The surface this binder covers is a mostly helical face of an Hpt domain-containing protein from Geothrix. A patch of leucines lies beside a short glycine-alanine-serine loop, with acidic side chains along its edges and a more polar region at one end.

Target sequence: MNELPILDPRPLRDLLELGASPALVQELIVLFQEDVPTRMALLRAALAAGDGPQTRMEAHQLKGALSNMGLARFAELASRIEACVLADQLERAPALAEGLPAVYDEALQALQQAYPQT

Starting design, a 75-residue minibinder: SPYRIRRKLENGYRRAEEAFEKYGDYEAAKSIIQDLLDEVYAIKPEITEEEKANGSEVAEKVVKLRNKIDREESQ

Here is the predicted structure of the unmutated complex.
């Protein structure tokens, strides 16, 4: 039921069209690889602890960072996890979180295909 | 002026940096950056290649500041 693209090209394309270098896009991808796995681990730890406020915070920040990169499908998954907390339905979040590793791999592959290192 | 976009980006950068570094106001800093980028994007069809070239360094600084704010907000 998730119909969003894995990578919406508009956010990064807009930066390049404003004059940002291709090197900056590569740096953003490196930061994605450095930061997002850590945030996913923090999110999973908060879920395991039953910590609604922390789960919401980690999901919200992840959603923002992913949206900035155009990773629409990944950001939507984070948004749905956040929504579970906001709806007082934290018990629904673990099933959604099971999708995080696969969507991360797909997102990284899409970024590397769209912006290959040269 | 061929520096119109650069000056707009510099002003927004300074305001966001002040909110973030001086006042520790992550939400204000992120909002300033988002508004800045939205405003520049809205006039994108009118931006000349010279204006883009003059503003590119500052555009990169704005994006890097946004990343720094995001990293520090999450501790």
């Amino acid at each position: 039921m998730n119909e969003l693209p894995i990578l919406d090209p508009r956010p990064l394309r807009d930066l390049l069209e404003l004059g940002a270098s291709p090197a900056l896009v590569q740096e953003l991808i490196v930061l994605f690889q450095e930061d997002v796995p850590t945030r996913m681990a923090l999110l999973r730890a908060a879920l395991a602890a039953g910590d609604g406020p922390q789960t919401r915070m980690e999901a919200h920040q992840l959603k923002g960072a992913l949206s900035n990169m155009g990773l629409a499908r990944f950001a939507e998954l984070a948004s749905r996890i956040e929504a579970c907390v906001l709806a007082d339905q934290l018990e629904r979040a673990p099933a959604l979180a099971e999708g995080l590793p696969a969507v991360y791999d797909e997102a990284l592959q899409a970024l590397q295909q769209a912006y290959p290192q040269t | 002026s061929p520096y119109r976009i650069r000056r707009k980006l510099e002003n927004g950068y300074r305001r966001a940096e002040e909110a973030f570094e001086k006042y520790g106001d992550y939400e204000a800093a992120k909002s300033i950056i988002q508004d800045l980028l939205d405003e520049v994007y809205a006039i994108k069809p009118e931006i000349t290649e010279e204006e883009k070239a003059n503003g590119s360094e500052v555009a990169e600084k704005v994006v890097k500041l946004r990343n720094k704010i995001d990293r520090e907000e999450s501790q």

Structures and outcomes here are all computed, so better and worse refer to predictions about the interface, with no affinity measured. The binder meets the target through its second and third helices, mainly the third. Each mutant is built on the best design so far, called the template, and compared with it. Edits are always in the binder, and residues belong to the binder unless marked as the target's.

The N67S+R71T mutant is predicted to bind the target far worse than the starting design. In the template's third helix, N67 rests against target L31, and R71 forms salt bridges with target E34 and D35. Both replacements are shorter, and threonine has no charge to offer the acidic pair. The mutant cannot be placed reliably on the target, so its contacts cannot show which edit matters. The template stays.

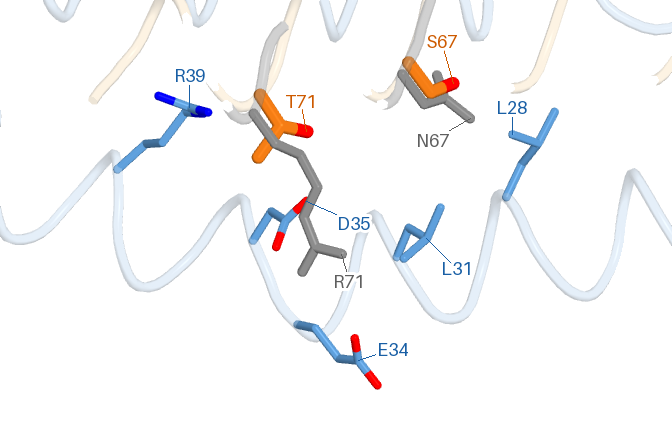
N67S+R71T laid onto the template's pose near target L28, L31, E34, D35 and R39, with old side chains in gray, new ones in orange and target residues in blue. Each close-up shows one of several predicted models, with close polar atoms joined by dashes; the discussion ignores those that don't recur across predictions.

The Y41N+R71L mutant is expected to bind about as well as the template, and is not kept. In the second helix, N41 touches target D14 as the tyrosine does. L71 gives up both salt bridges and only grazes target D35 and R39. New contacts appear elsewhere, including K52 against target L18 and a hydrogen bond from S56 to the target G19 backbone. Either the R71 bridges are dispensable or other changes offset their loss.

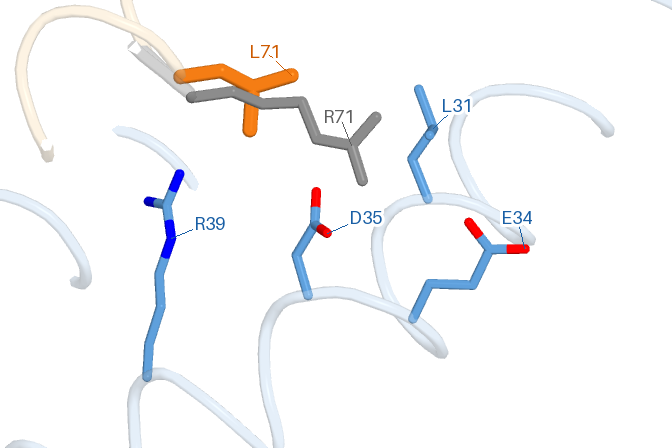
R71L beside target L31, E34, D35 and R39.

Following E60K+R66L, the binder is predicted to hold the target far less tightly. The template's E60 lies against target A20 and L24 and hydrogen-bonds to both the backbone and side chain of target S21, while R66 leans on target N68. Lysine cannot accept hydrogen bonds as a carboxylate does, which may be part of the cost, but there are two edits and no dependable model of the complex.

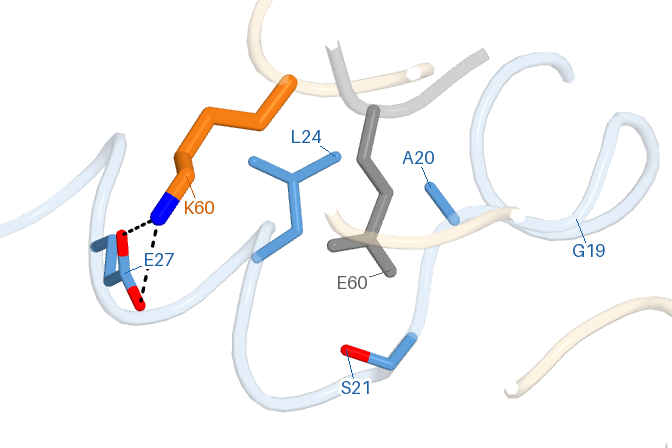
E60K near target G19, A20, S21, L24 and E27.

I'd call E60R alone a heavy loser for predicted binding. Again no trustworthy bound arrangement emerges, and this time position 60 is isolated. The likely reason is that the target loop around S21 offers hydrogen-bond donors, which suit glutamate and find no acceptor on the arginine side chain.

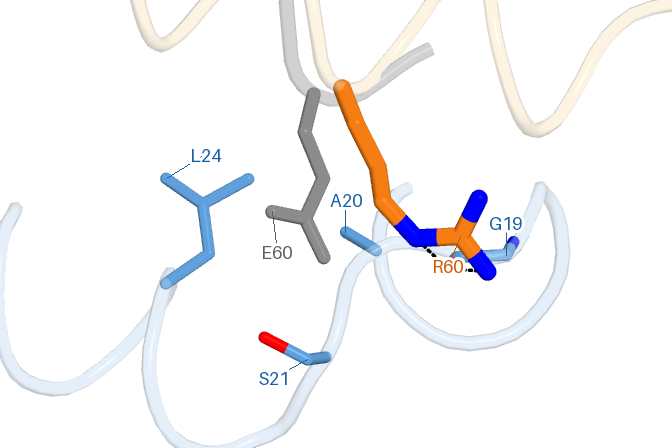
E60R near target G19, A20, S21 and L24.

Quick pass on E60T+R66S: it seems to hurt modelled binding badly, and the binder's position becomes uncertain. Threonine can hydrogen-bond, but is probably too short to replace glutamate at target S21. Serine likewise lacks the reach that brings R66 to target N68. Either edit could contribute, and the starting design remains the template.

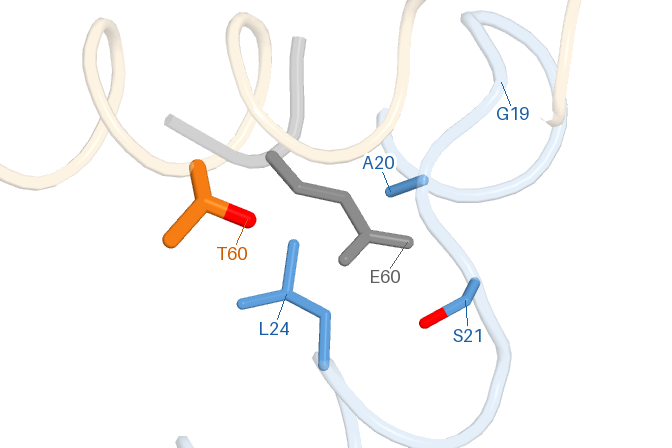
E60T alongside target G19, A20, S21 and L24.

The sequence containing A59L is computed to bind the target far more tightly. Alanine at this third-helix position hardly reaches target L18, whereas leucine packs against both target L18 and A20. K44 and K52 also settle onto target L18 and S74 onto target R39, although K44 loses its packing with target E17. The larger nonpolar side chain plausibly fills a gap beside the loop and shields it from water. A59L enters the template.

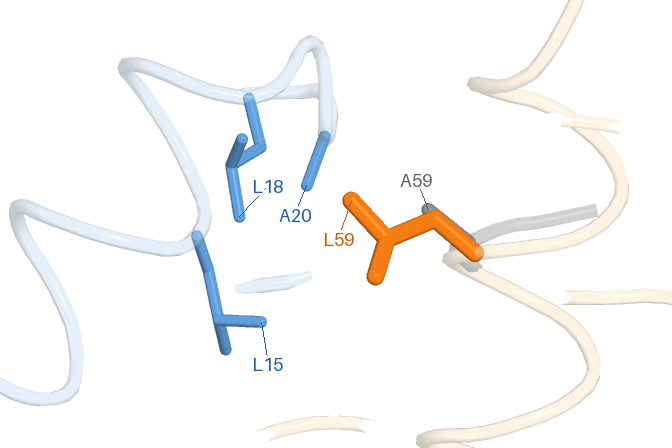
A59L among target L15, L18 and A20.

On this new template, the E60R mutant binds worse, by prediction. There is now a bound model to inspect: R60 stays against target L24 and makes a salt bridge with target E27, but loses the contact with target A20 and the hydrogen bonds to target S21. The new charge pair apparently does not repay the lost hold on the loop.

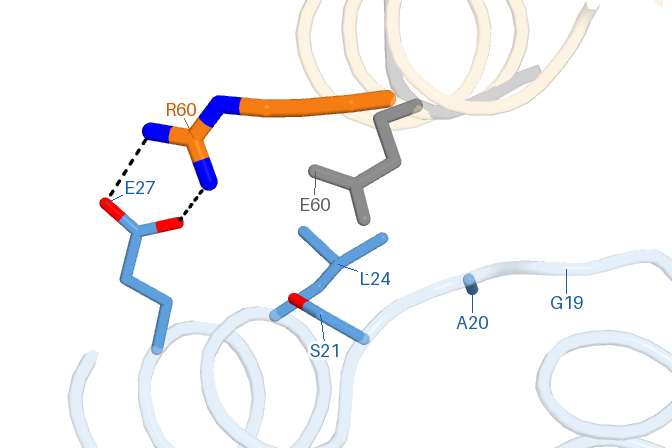
E60R with target A20, S21, L24 and E27.

The E60K+E73L mutant is expected to bind far less avidly than the template. Of glutamate's contacts, K60 retains only target L24, and K64 comes away from that same leucine. Near the binder's C-terminus, E73 packs against target Q61, which L73 merely brushes. Losing the bonds to target S21 fits the earlier results at position 60, though E73L may add to the damage.

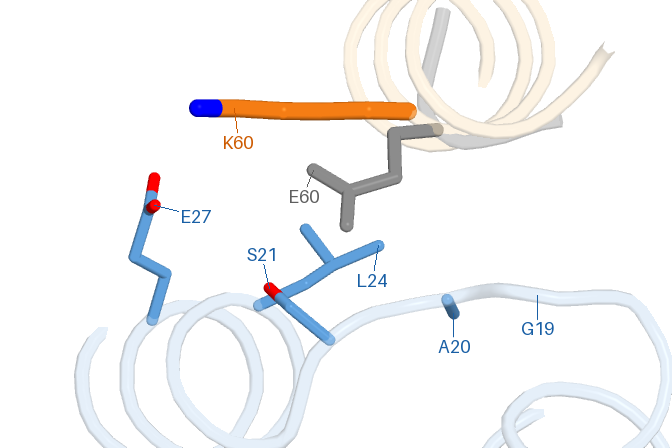
E60K with target A20, S21, L24 and E27.

Following Y41S+D70V, the binder is predicted to bind about as tightly as the template. Y41 lies on target D14 and L18, and serine scarcely reaches either. D70 has only a glancing contact with target A65 and N68, and valine has no consistent partner. Neither the aromatic ring nor the short acid appears to contribute much. The template is unchanged.

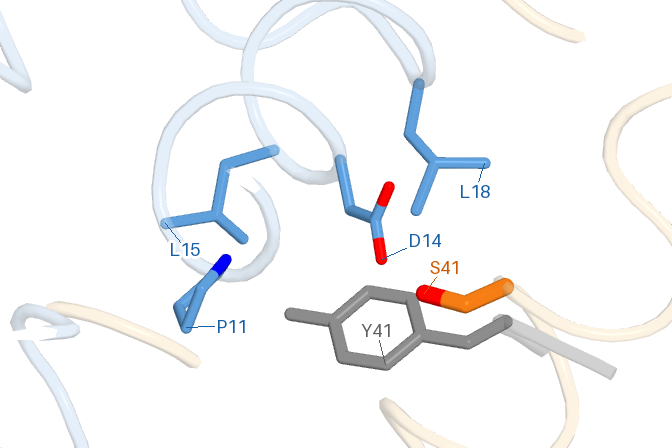
Y41S facing target P11, D14, L15 and L18.

I'd call K64R neutral for computed binding. Lysine and arginine both lie along target L24 and form a salt bridge with target E27. Arginine adds some packing on that glutamate without evident benefit, suggesting that either long, positive side chain does the job. K64 stays.

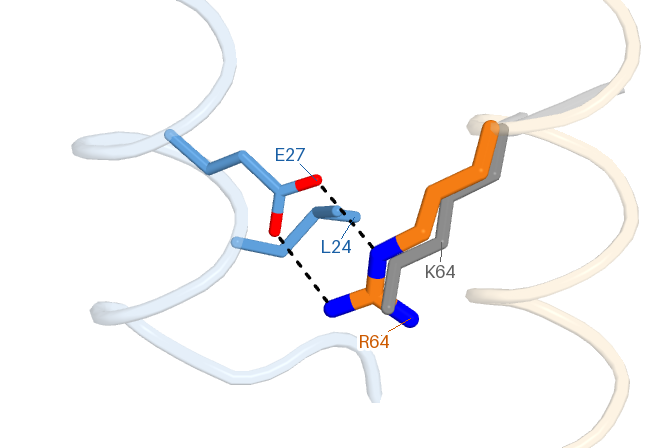
K64R beside target L24 and E27.

Quick pass on V40L+D70E: it seems to help predicted binding. In the second helix, L40 sits against target L18, as valine does. E70, one methylene longer than aspartate, turns a marginal contact into packing on target A65 and a hydrogen bond to target N68. Elsewhere, E73 gains a salt bridge with target R39, and L59 meets target G19. The extra reach at 70 is an attractive explanation, but the edits are not separated here. Both join A59L in the template.

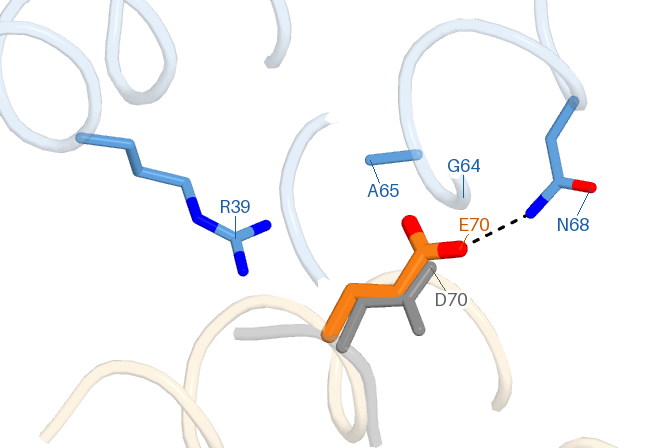
D70E near target R39, G64, A65 and N68.

The sequence containing L40S+I47V binds with roughly unchanged tightness in the model. S40 largely withdraws from target L18, and position 47, in a binder loop, only skims that leucine as either isoleucine or valine. Y41 picks up target L15, while the bridge from E73 to target R39 disappears. Bulk at 40 thus looks optional, which indirectly points to D70E for the previous gain. The template keeps L40 and I47.

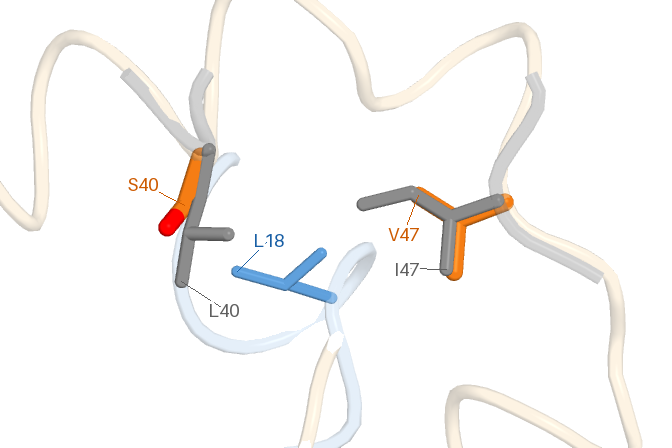
L40S+I47V around target L18.

The E60M+E73H mutant is predicted to bind the target worse. Methionine preserves the packing on target A20 and L24 but makes no hydrogen bonds to target S21. H73 stays against target Q61 and hydrogen-bonds to it, giving up the salt bridge with target R39. This suggests that packing alone is insufficient at 60, although the change at 73 could share the blame.

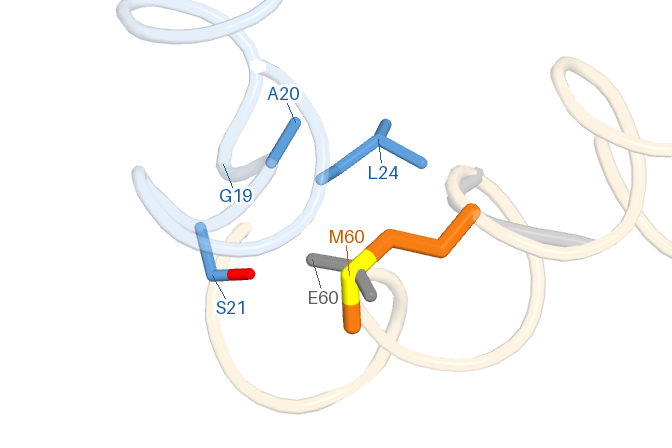
E60M beside target G19, A20, S21 and L24.

The V63L mutant is expected to bind less avidly than the template. Valine nests among target L15, L24 and L28, whereas leucine, despite its size, loses target L28. K52 also slips off target L18, and E60 off target A20. I infer that this hydrophobic spot already fits the compact, branched valine, and that a longer side chain disturbs the seating of the helix.

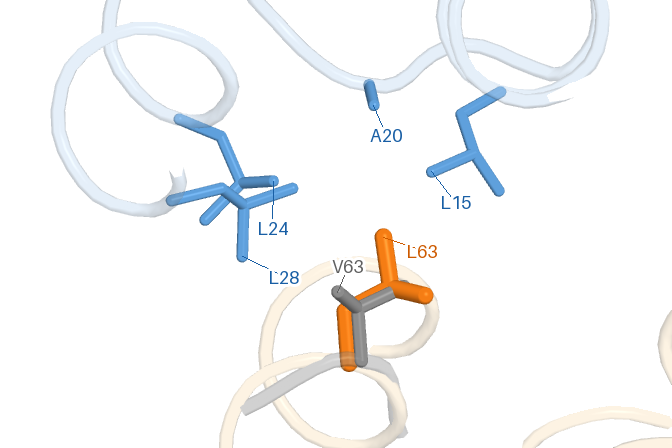
V63L among target L15, A20, L24 and L28.

Following K64R on the current template, modelled binding is about as tight as before. The contact with target L24 and the salt bridge with target E27 persist, and arginine's added packing on the glutamate again makes no clear difference. Lysine is retained.

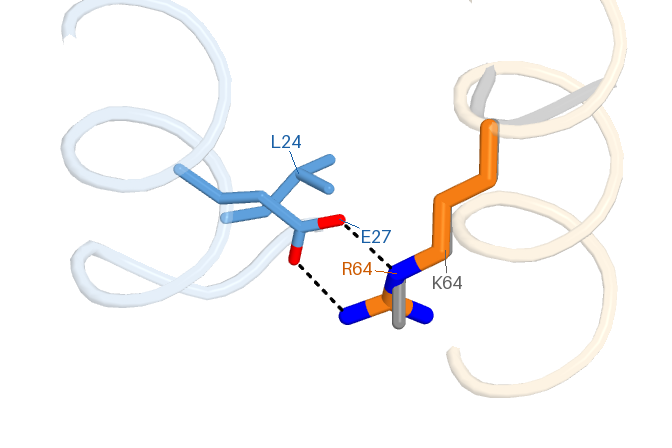
K64R facing target L24 and E27.

I'd call L59K+N67F a loser for predicted binding, by a wide margin. The template's L59 covers target L18, G19 and A20, and N67 touches target L31. Lysine would bring a charge into a largely nonpolar contact, and phenylalanine may be too bulky for the space at 67. With no reliable placement of the mutant, both ideas remain conjecture.

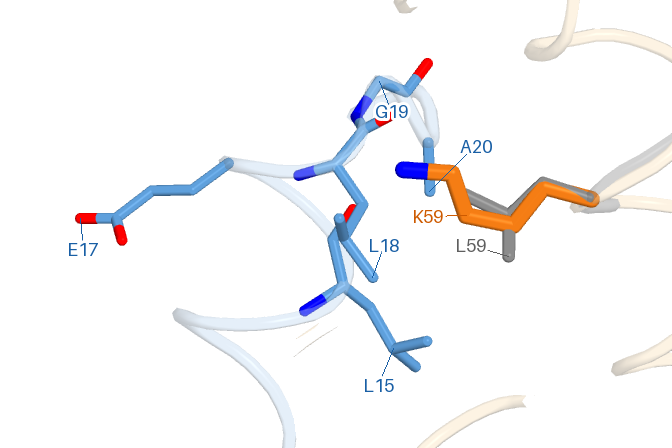
L59K laid onto the template's pose near target L15, E17, L18, G19 and A20.

Quick pass on R66S+R71K: it seems to hurt computed binding severely. S66 loses arginine's contact with target N68, and K71 bridges to target D35 but no longer to target E34. E70 also lets go of target A65 and N68, and E73 of target R39. Since an earlier mutant tolerates leucine at 71, R66S is the stronger suspect, perhaps because arginine supports the polar contacts around it. It is not tested alone.

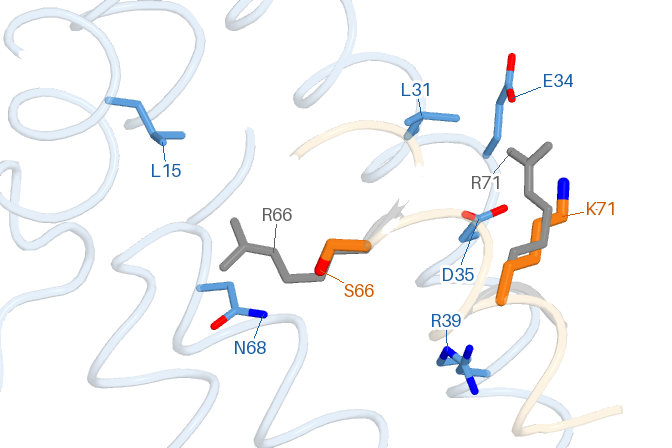
R66S+R71K with target L31, E34, D35, R39 and N68.

The sequence containing Y41T+N67A is predicted to bind the target more tightly. T41 keeps the contact with target D14 and drops the one with target L18. Where N67 packs against target L31, alanine only lightly touches target L28 and L31. Meanwhile, L37 gains a contact with target L15. Smaller side chains may let the helices seat better, but the contacts at the edited positions do not themselves explain the gain. Both edits are carried into the template.

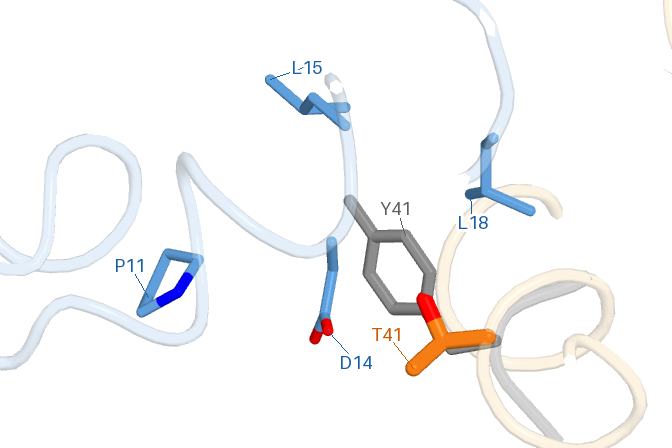
Y41T facing target P11, D14, L15 and L18.

The K44R+E70W mutant binds worse, according to the prediction. In the second helix, K44 forms salt bridges with target D14 and E17, and R44 keeps only the latter. W70 packs against target Q61 and A65 and makes a backbone hydrogen bond with target R39, but glutamate's bond to target N68 is gone. So are the hydrogen bond from R66 to target N68 and the bridge from E73 to target R39. Added bulk seems a poor trade for these polar contacts, though either edit could be responsible.

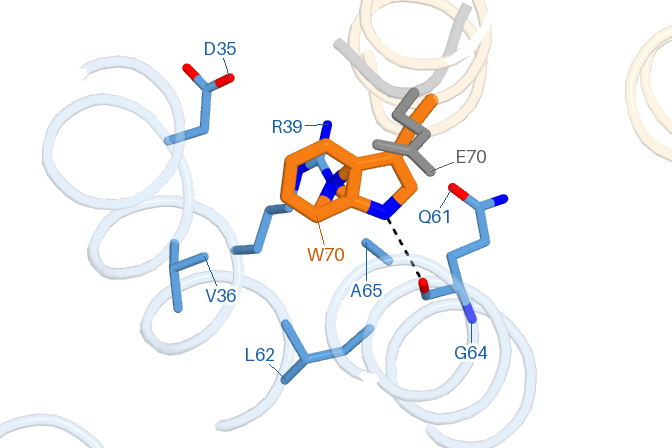
E70W near target R39, Q61, G64 and A65.

The best design overall is V40L+Y41T+A59L+N67A+D70E. It is predicted to bind far better than the starting design, and its interface is modelled with confidence.

Final sequence: SPYRIRRKLENGYRRAEEAFEKYGDYEAAKSIIQDLLDELTAIKPEITEEEKANGSEVLEKVVKLRAKIEREESQ

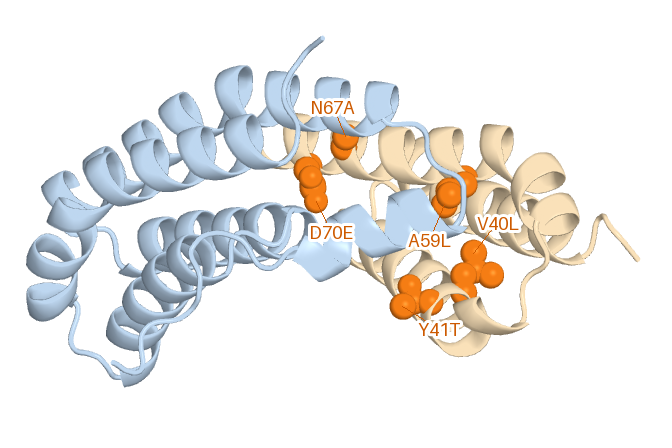
The whole final complex, with the target in pale blue, the binder in pale orange and the side chains of V40L+Y41T+A59L+N67A+D70E as orange spheres.

For this target, the predictions favor a binder anchored by positions 59, 60 and 63 of the third helix, each supported by a single-edit comparison. Position 59 does best with leucine covering target L18, G19 and A20. Position 60 calls for glutamate, which hydrogen-bonds to target S21, and every mutant carrying lysine, arginine, threonine or methionine there fares worse. Position 63 prefers compact valine to leucine among target L15, L24 and L28.

Around that core, the evidence comes mostly from paired edits. The predictions favor R66 and E70 together at target N68, a small alanine at 67 alongside threonine at 41, and K44 between target D14 and E17. Either lysine or arginine serves at 64, opposite target E27. R71 and E73 complement the target's charges, though the bridges from 71 are lost without penalty in one mutant, and positions 40, 41 and 47 look tolerant. The changes to avoid are positive charge at 59 or 60, extra bulk at 63 and, less certainly, a short side chain at 66 or a large aromatic one at 67 or 70.